Engineer: The target is a DUF4149 domain-containing protein from Pleosporomycetidae: MPPPSPLPSLFLAEALLKVAGGAYFLLSPTTILTLTSTPPFPASARMLIQHLGSQTLAFSVPLFLAARSTPRAVASRRIVYWAVLAREGFLMGTLLWQIWGFDGGREGEFTREGLWRWVAELAPFVVGRVWVLGWRGEWFE

The starting minibinder is: KKKKKKELKKKIKDFFKDLAKFMLDAVGDPDPETVRVVAAALEIIVAAFSNDDDDDDDDFFFLFD

Here is the predicted structure of the unmutated complex.
Amino acid sequence: MPPPSPLPSLFLAEALLKVAGGAYFLLSPTTILTLTSTPPFPASARMLIQHLGSQTLAFSVPLFLAARSTPRAVASRRIVYWAVLAREGFLMGTLLWQIWGFDGGREGEFTREGLWRWVAELAPFVVGRVWVLGWRGEWFE
Amino acid sequence: KKKKKKELKKKIKDFFKDLAKFMLDAVGDPDPETVRVVAAALEIIVAAFSNDDDDDDDDFFFLFD
Repeated sequence: MPPPSPLPSLFLAEALLKVAGGAYFLLSPTTILTLTSTPPFPASARMLIQHLGSQTLAFSVPLFLAARSTPRAVASRRIVYWAVLAREGFLMGTLLWQIWGFDGGREGEFTREGLWRWVAELAPFVVGRVWVLGWRGEWFE
Repeated sequence: KKKKKKELKKKIKDFFKDLAKFMLDAVGDPDPETVRVVAAALEIIVAAFSNDDDDDDDDFFFLFD
């Protein structure tokens, strides 16, 4: 009897968290900008935060669908994991690139602290996904 | 307005409680660990959205990418 995989619980939890995060970006983009950027915030900055929230919501869907125990859902779990790692990895890489190019916070720009905060919130997930894909491949079965 | 903002935050919290229940029901017969993990995620979400009273600036804040 194989040990139960933790992926269904993790996928459900992460799906719920991404809906919450996406909703937060959509409903209160100014709060996100206040934590990460130097005011004042142009309307385009708020709209881009909301666009990012929409993308976050979109990723909650495959996480939820892959949490189910049907054979099709189980088969999809590895691809879903790679997809979320890719999104988080490219986002974290972009944030790191912006930190290296940082020349002082101008009005409407992300602060260095805001960029690092975002990286810090992504990094555990990136590391965890690499660890699962590389050392816990049996969780996808 | 603050009143509308507080009502929205409460609706958001209720929505996530309902969503978590829906997701657990949709999985079908979730084991106790799955229920516990989802409840922990819900607790984090509720805490994040309950920080609505203005509040200090030292708030817990999680971006959820």

Analyst: All structures and binding outcomes here are predictions, with no experiments behind them.

Engineer: If we introduce p.Val27Thr, p.Phe49Tyr and p.Asp65Gln into the binder, should we expect improvement?

Analyst: Yes, a large one is expected, making this the current lead. The start has no reliable pose. Now the binder's terminal Gln65 hydrogen-bonds to target Gly21, Thr56 and Arg87 and rests against Phe25 and Trp118. Binder Tyr49 hydrogen-bonds to the backbone of target Ala20 and Tyr24, while Thr27 only grazes the target. The new hydrogen bonds plausibly help, though no substitution is isolated.

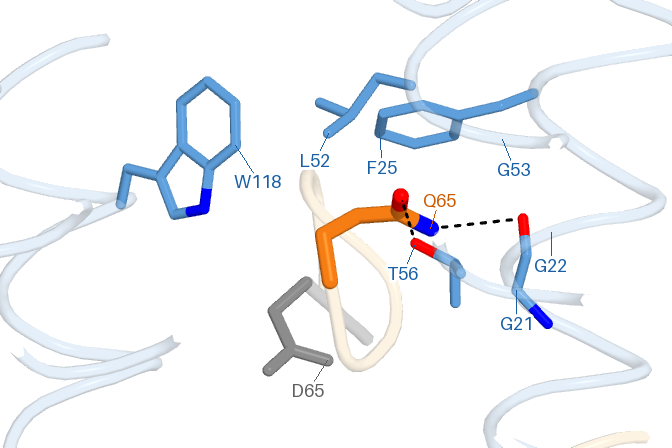
The p.Asp65Gln site near target Gly21, Phe25, Thr56 and Trp118, with the old side chain gray, the new orange and target residues blue. The close-ups each come from a single predicted structure, whose polar contacts are dashed; the discussion ignores those that don't recur across predictions.

Engineer: Is the effect of p.Thr27Val, p.Asp31Ser, p.Asp54Glu and p.Asp59Asn on affinity positive, negative or null?

Analyst: Positive, as predicted, so all four carry forward. Valine, restored in the binder's first helix, settles against target Leu12, perhaps suiting that greasy neighbor better than threonine. The others make little or no contact.

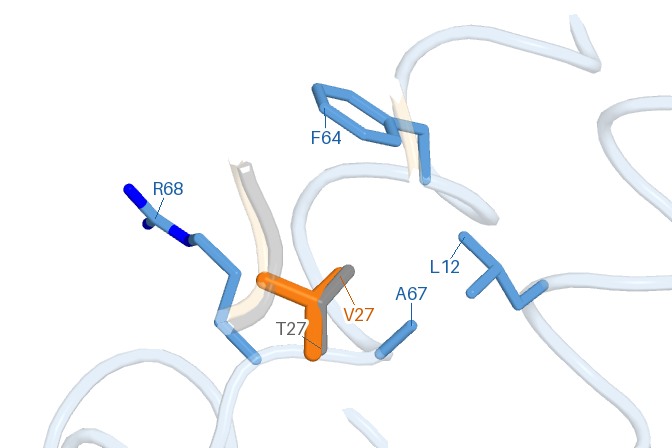
The p.Thr27Val site beside target Leu12, Phe64 and Ala67.

Engineer: After p.Met23Phe, p.Phe62Gln and p.Gln65Glu, how well does it bind?

Analyst: Probably far less well, with no dependable pose. In the current lead, Met23 nestles among target Leu12, Ala15, Leu16 and Phe64, and third-helix Phe62 meets target Phe25 and Trp118. Crowding the first site, making the second polar or charging position 65 could each be responsible.

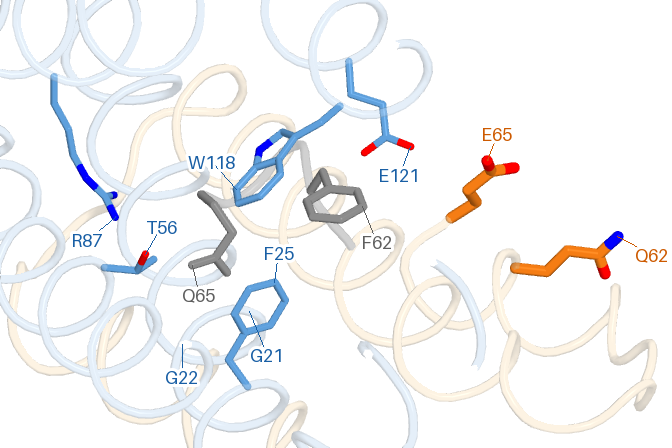
The p.Gln65Glu and p.Phe62Gln sites, laid onto the earlier pose, near target Phe25, Thr56 and Trp118.

Engineer: Any binding benefit from p.Ala47Ile, p.Tyr49Phe, p.Phe61Ile and p.Leu63Ala?

Analyst: None, the set is a predicted liability. Binder Phe49, in the second helix, still touches target Ala20 and Tyr24 but lacks the hydroxyl that bonded to their backbone. That may outweigh the contacts Ile61 and Ala63 gain, with target Ile32 and Phe125 among others.

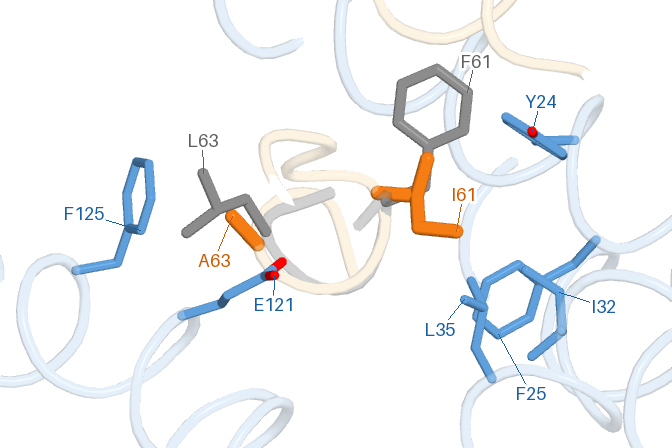
The p.Phe61Ile and p.Leu63Ala sites near target Tyr24, Ile32, Glu121 and Phe125.

Engineer: I need something at least as good as the current lead. Does a mutant with p.Ser31Asp, p.Phe60Leu, p.Phe61Ile and p.Gln65Asn clear that bar?

Analyst: No, it is predicted to fall short. Binder Asn65 keeps the hydrogen bonds to target Gly21 and Thr56 but loses Arg87 and Trp118, possibly because it is shorter. Binder Ile61 gains target Leu35 and Thr36 without rescuing the mutant.

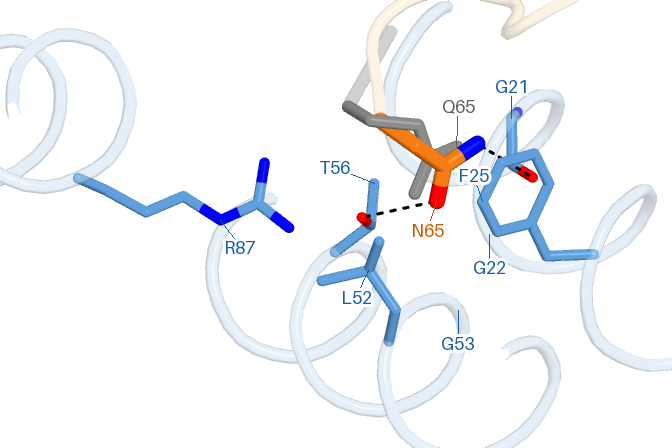
The p.Gln65Asn site near target Gly21, Phe25, Thr56 and Arg87.

Engineer: Should we expect improvement from p.Glu33Lys, p.Val37Ile, p.Phe60Tyr and p.Phe61Ala?

Analyst: No, expect a decline. Binder Tyr60 loosens against target Glu121, Lys33 gives up a faint touch on target Ser9, and Ala61 only skims the surface. These small shifts don't clearly explain the result.

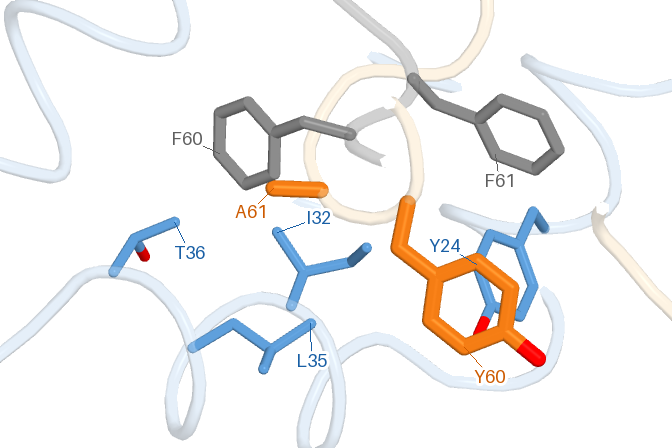
The p.Phe61Ala and p.Phe60Tyr sites near target Tyr24, Ile32 and Leu35, with the old binder laid onto the new pose.

Engineer: What effect do p.Val38Met, p.Ala41Leu, p.Phe60Leu and p.Phe62Ile have on affinity?

Analyst: A negative one, in the prediction. The larger second-helix residues both reach target Leu16, but binder Ile62 shifts to target Tyr24 and Leu35, abandoning Phe25 and Trp118. Losing that aromatic cluster is a plausible cost.

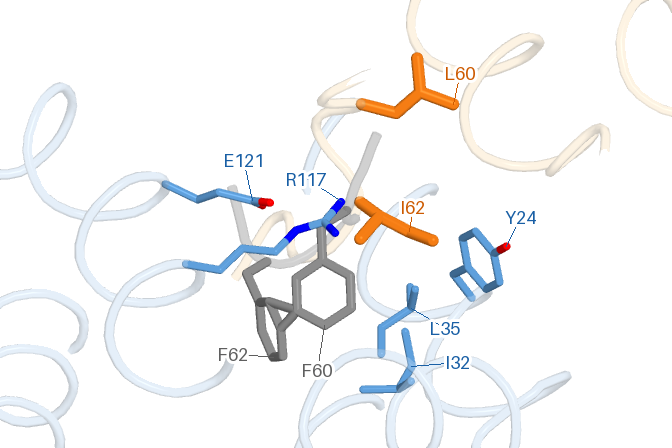
The p.Phe62Ile and p.Phe60Leu sites near target Tyr24, Leu35 and Glu121, with the old binder laid onto the new pose.

Engineer: How well does it bind after p.Leu24Arg, p.Leu63Lys, p.Phe64His and p.Gln65Pro?

Analyst: Probably much less well, and no credible pose emerges. In the current lead, Leu24 covers target Leu12 and the binder's Phe64 covers target Leu17. Charged or polar replacements likely suit those leucines poorly, and proline cannot supply glutamine's side-chain hydrogen bonds.

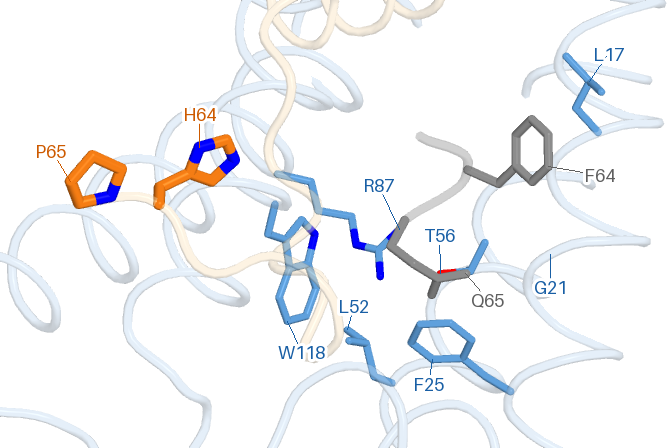
The p.Gln65Pro and p.Phe64His sites, laid onto the earlier pose, near target Leu17, Gly21 and Thr56.

Engineer: Any benefit from p.Ser31Asp, p.Tyr49Phe, p.Leu63Phe and p.Gln65Phe?

Analyst: None, they are a large predicted liability. Binder Phe65 keeps a backbone bond to target Arg87 and finds Leu122, but loses Gly21 and Thr56. Binder Phe49 again forfeits its hydrogen bonds, and Phe63 moves to target Ala20 and Gly21. Greasy contact seems a poor replacement for these polar anchors.

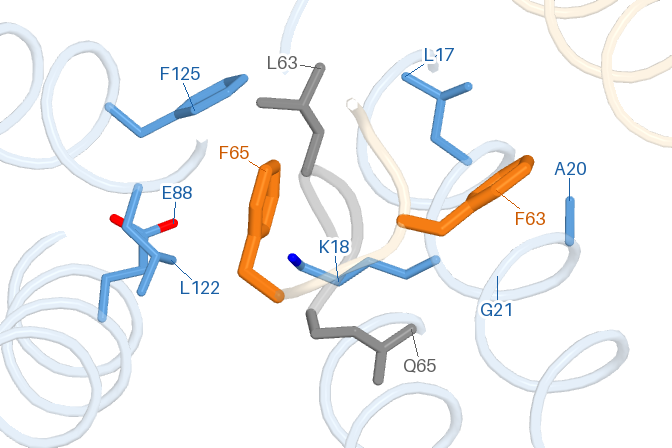
The p.Gln65Phe and p.Leu63Phe sites near target Ala20, Gly21 and Leu122.

Engineer: Does a mutant with p.Leu19Gly, p.Ala20Lys, p.Phe60Met and p.Phe64Tyr at least match the current lead?

Analyst: No, it is predicted to fall far short, without a trustworthy pose. Binder Leu19 and Ala20 both lie against target Leu16 in the current lead. Glycine removes a side chain and can weaken the helix, while lysine brings charge to a nonpolar patch; either might contribute.

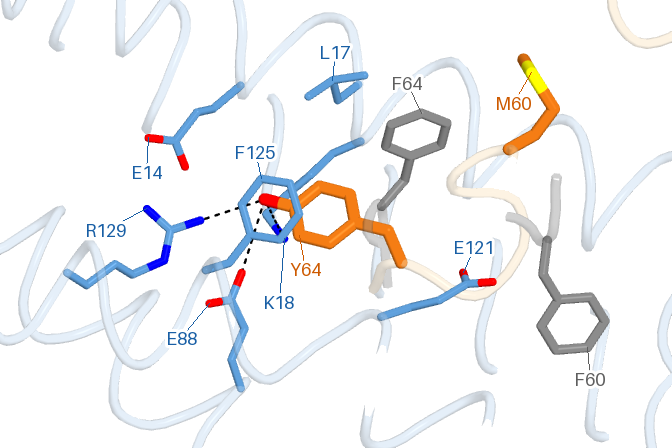
The p.Phe64Tyr and p.Phe60Met sites near target Leu17, Lys18 and Glu121.

Engineer: If we introduce p.Ala20Asp, p.Leu24Met, p.Ile45Trp and p.Gln65Glu, should the binder improve?

Analyst: No, expect a steep decline and no settled pose. Binder Ile45 ordinarily fits against target Leu16, Leu17 and Ala20, where tryptophan may be too bulky. Binder Asp20 would put charge beside target Leu16, and Glu65 lacks glutamine's hydrogen-donating amide.

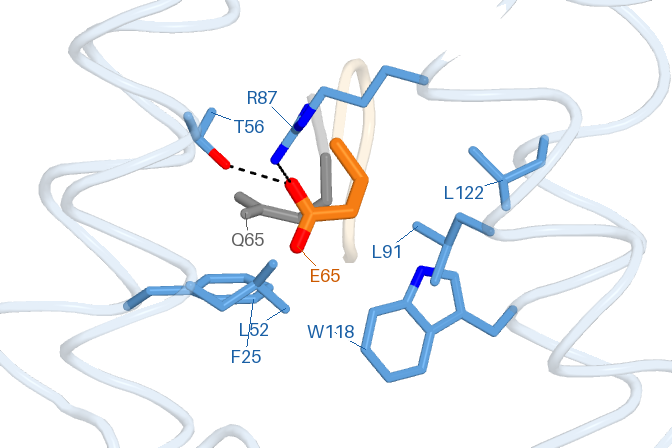
The p.Gln65Glu site near target Phe25, Thr56, Arg87 and Trp118.

Engineer: Is the effect of p.Ser31Glu, p.Ile44Phe and p.Phe62Tyr positive, negative or null?

Analyst: The predicted effect is negative. Binder Phe44 retains target Leu17, but Tyr62 leaves target Phe25 and Trp118, lying against Thr36, Arg117 and Glu121. Even an added hydroxyl may be unwelcome in that aromatic site.

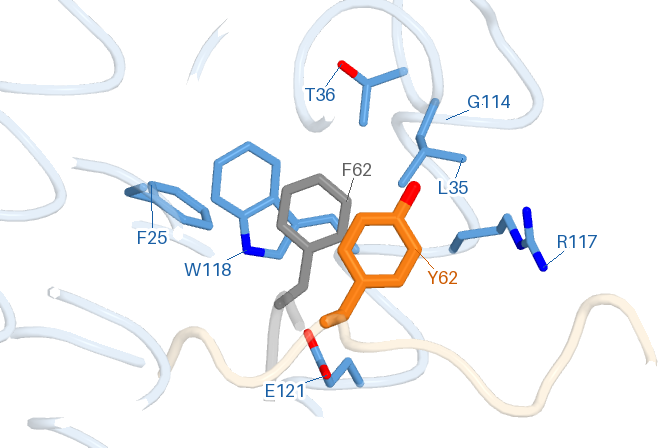
The p.Phe62Tyr site near target Phe25, Arg117 and Trp118.

Engineer: After p.Ser31Asn, p.Val38Phe and p.Leu63Phe, how does it bind?

Analyst: Probably far less well. Binder Phe38 adds target Ala13 and Leu16, and Phe63 reaches target Phe25 and Trp118, Phe62's partners in the current lead. Meanwhile, binder Leu24 loses target Leu12 and Ile44 loses target Leu17. The rings may disturb the fit, though contacts alone don't explain so large a drop.

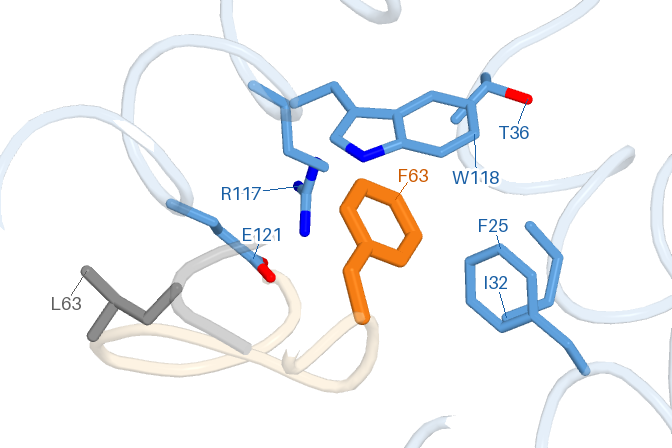
The p.Leu63Phe site near target Phe25, Ile32 and Trp118, with the old binder laid onto the new pose.

Engineer: Any binding benefit from p.Val37Ala, p.Asp55Glu, p.Asp57Ala and p.Asp58Leu?

Analyst: Yes, a predicted benefit, and this becomes the current lead. None of these third-helix aspartates held the target steadily. Now binder Leu58 lies against target Ile32, Leu35 and Arg117, while Glu55 forms a salt bridge with that arginine despite nearby target Glu113. Both plausibly help. Binder Ala37 keeps target Ser9, and Ala57 makes no lasting contact.

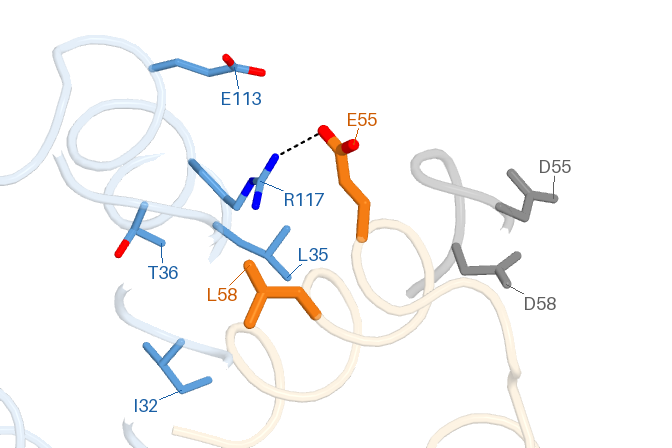
The p.Asp58Leu and p.Asp55Glu sites near target Ile32, Leu35, Glu113 and Arg117, with the old binder laid onto the new pose.

Engineer: Does a mutant with p.Phe62Ile, p.Phe64Val and p.Gln65Asn hold up against that lead?

Analyst: No, it is predicted to fall short. Binder Ile62 retains only target Glu121, and Val64 trades target Leu17, Ala20 and Gly21 for Phe25 and Thr56. Binder Asn65 keeps just its backbone bond to target Arg87. The smaller side chains appear to fill this region less well.

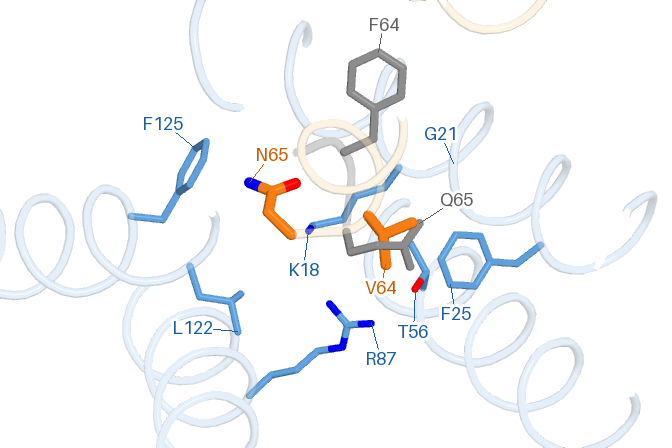
The p.Gln65Asn and p.Phe64Val sites near target Lys18, Phe25, Thr56 and Arg87.

Engineer: Should we expect improvement from p.Leu19Asn, p.Phe22Leu, p.Leu58Ala and p.Leu63Phe?

Analyst: No, expect a decline. Binder Ala58 touches target Tyr24 in place of Ile32, Leu35 and Arg117. Binder Asn19 loses target Val19, and Phe63 loses target Phe125. Thinner hydrophobic coverage is a plausible cause.

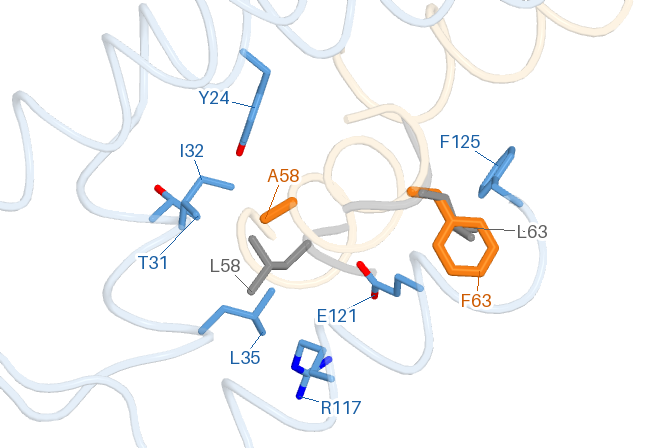
The p.Leu58Ala and p.Leu63Phe sites near target Tyr24, Ile32, Leu35 and Phe125.

Engineer: Which design comes out best, and what does this target want?

Analyst: The mutant that adds p.Val37Ala, p.Asp55Glu, p.Asp57Ala and p.Asp58Leu, predicted to bind far better than the start, with a confident interface: KKKKKKELKKKIKDFFKDLAKFMLDAVGDPSPETVRAVAAALEIIVAAYSNDDEEDALNFFFLFQ

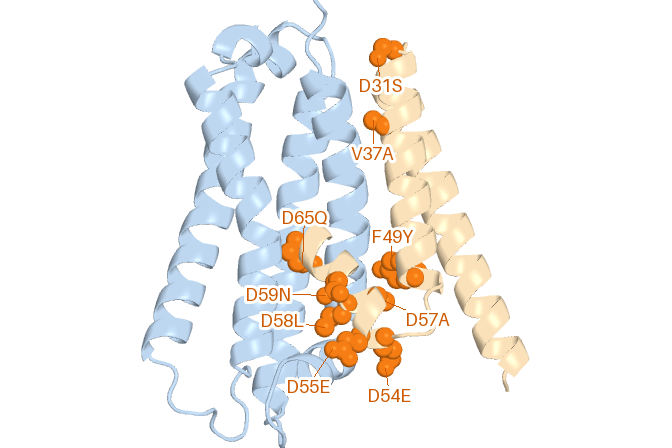
The whole final complex, with the target pale blue, the binder pale orange and side chains that differ from the start as orange spheres.

Analyst: The predictions favor nonpolar binder residues, including Leu19, Met23, Val27, Val38 and Ile45, along the target helix running from Leu12 to Ala20. They favor phenylalanine at binder 62 for target Phe25 and Trp118 and at binder 64 for target Leu17. Leucine suits binder 58, against target Ile32 and Leu35, and binder 63, against target Phe125.

The preferred polar anchors are the binder's Tyr49 hydroxyl for the target backbone, Gln65 amide for target Gly21 and Thr56, and Glu55 for target Arg117. The predictions disfavor replacing Phe62 or Gln65, removing Tyr49's hydroxyl, putting charge against the target's leucines, and adding bulk at binder 38, 45 or 63. Because substitutions always come in groups, each preference remains an inference.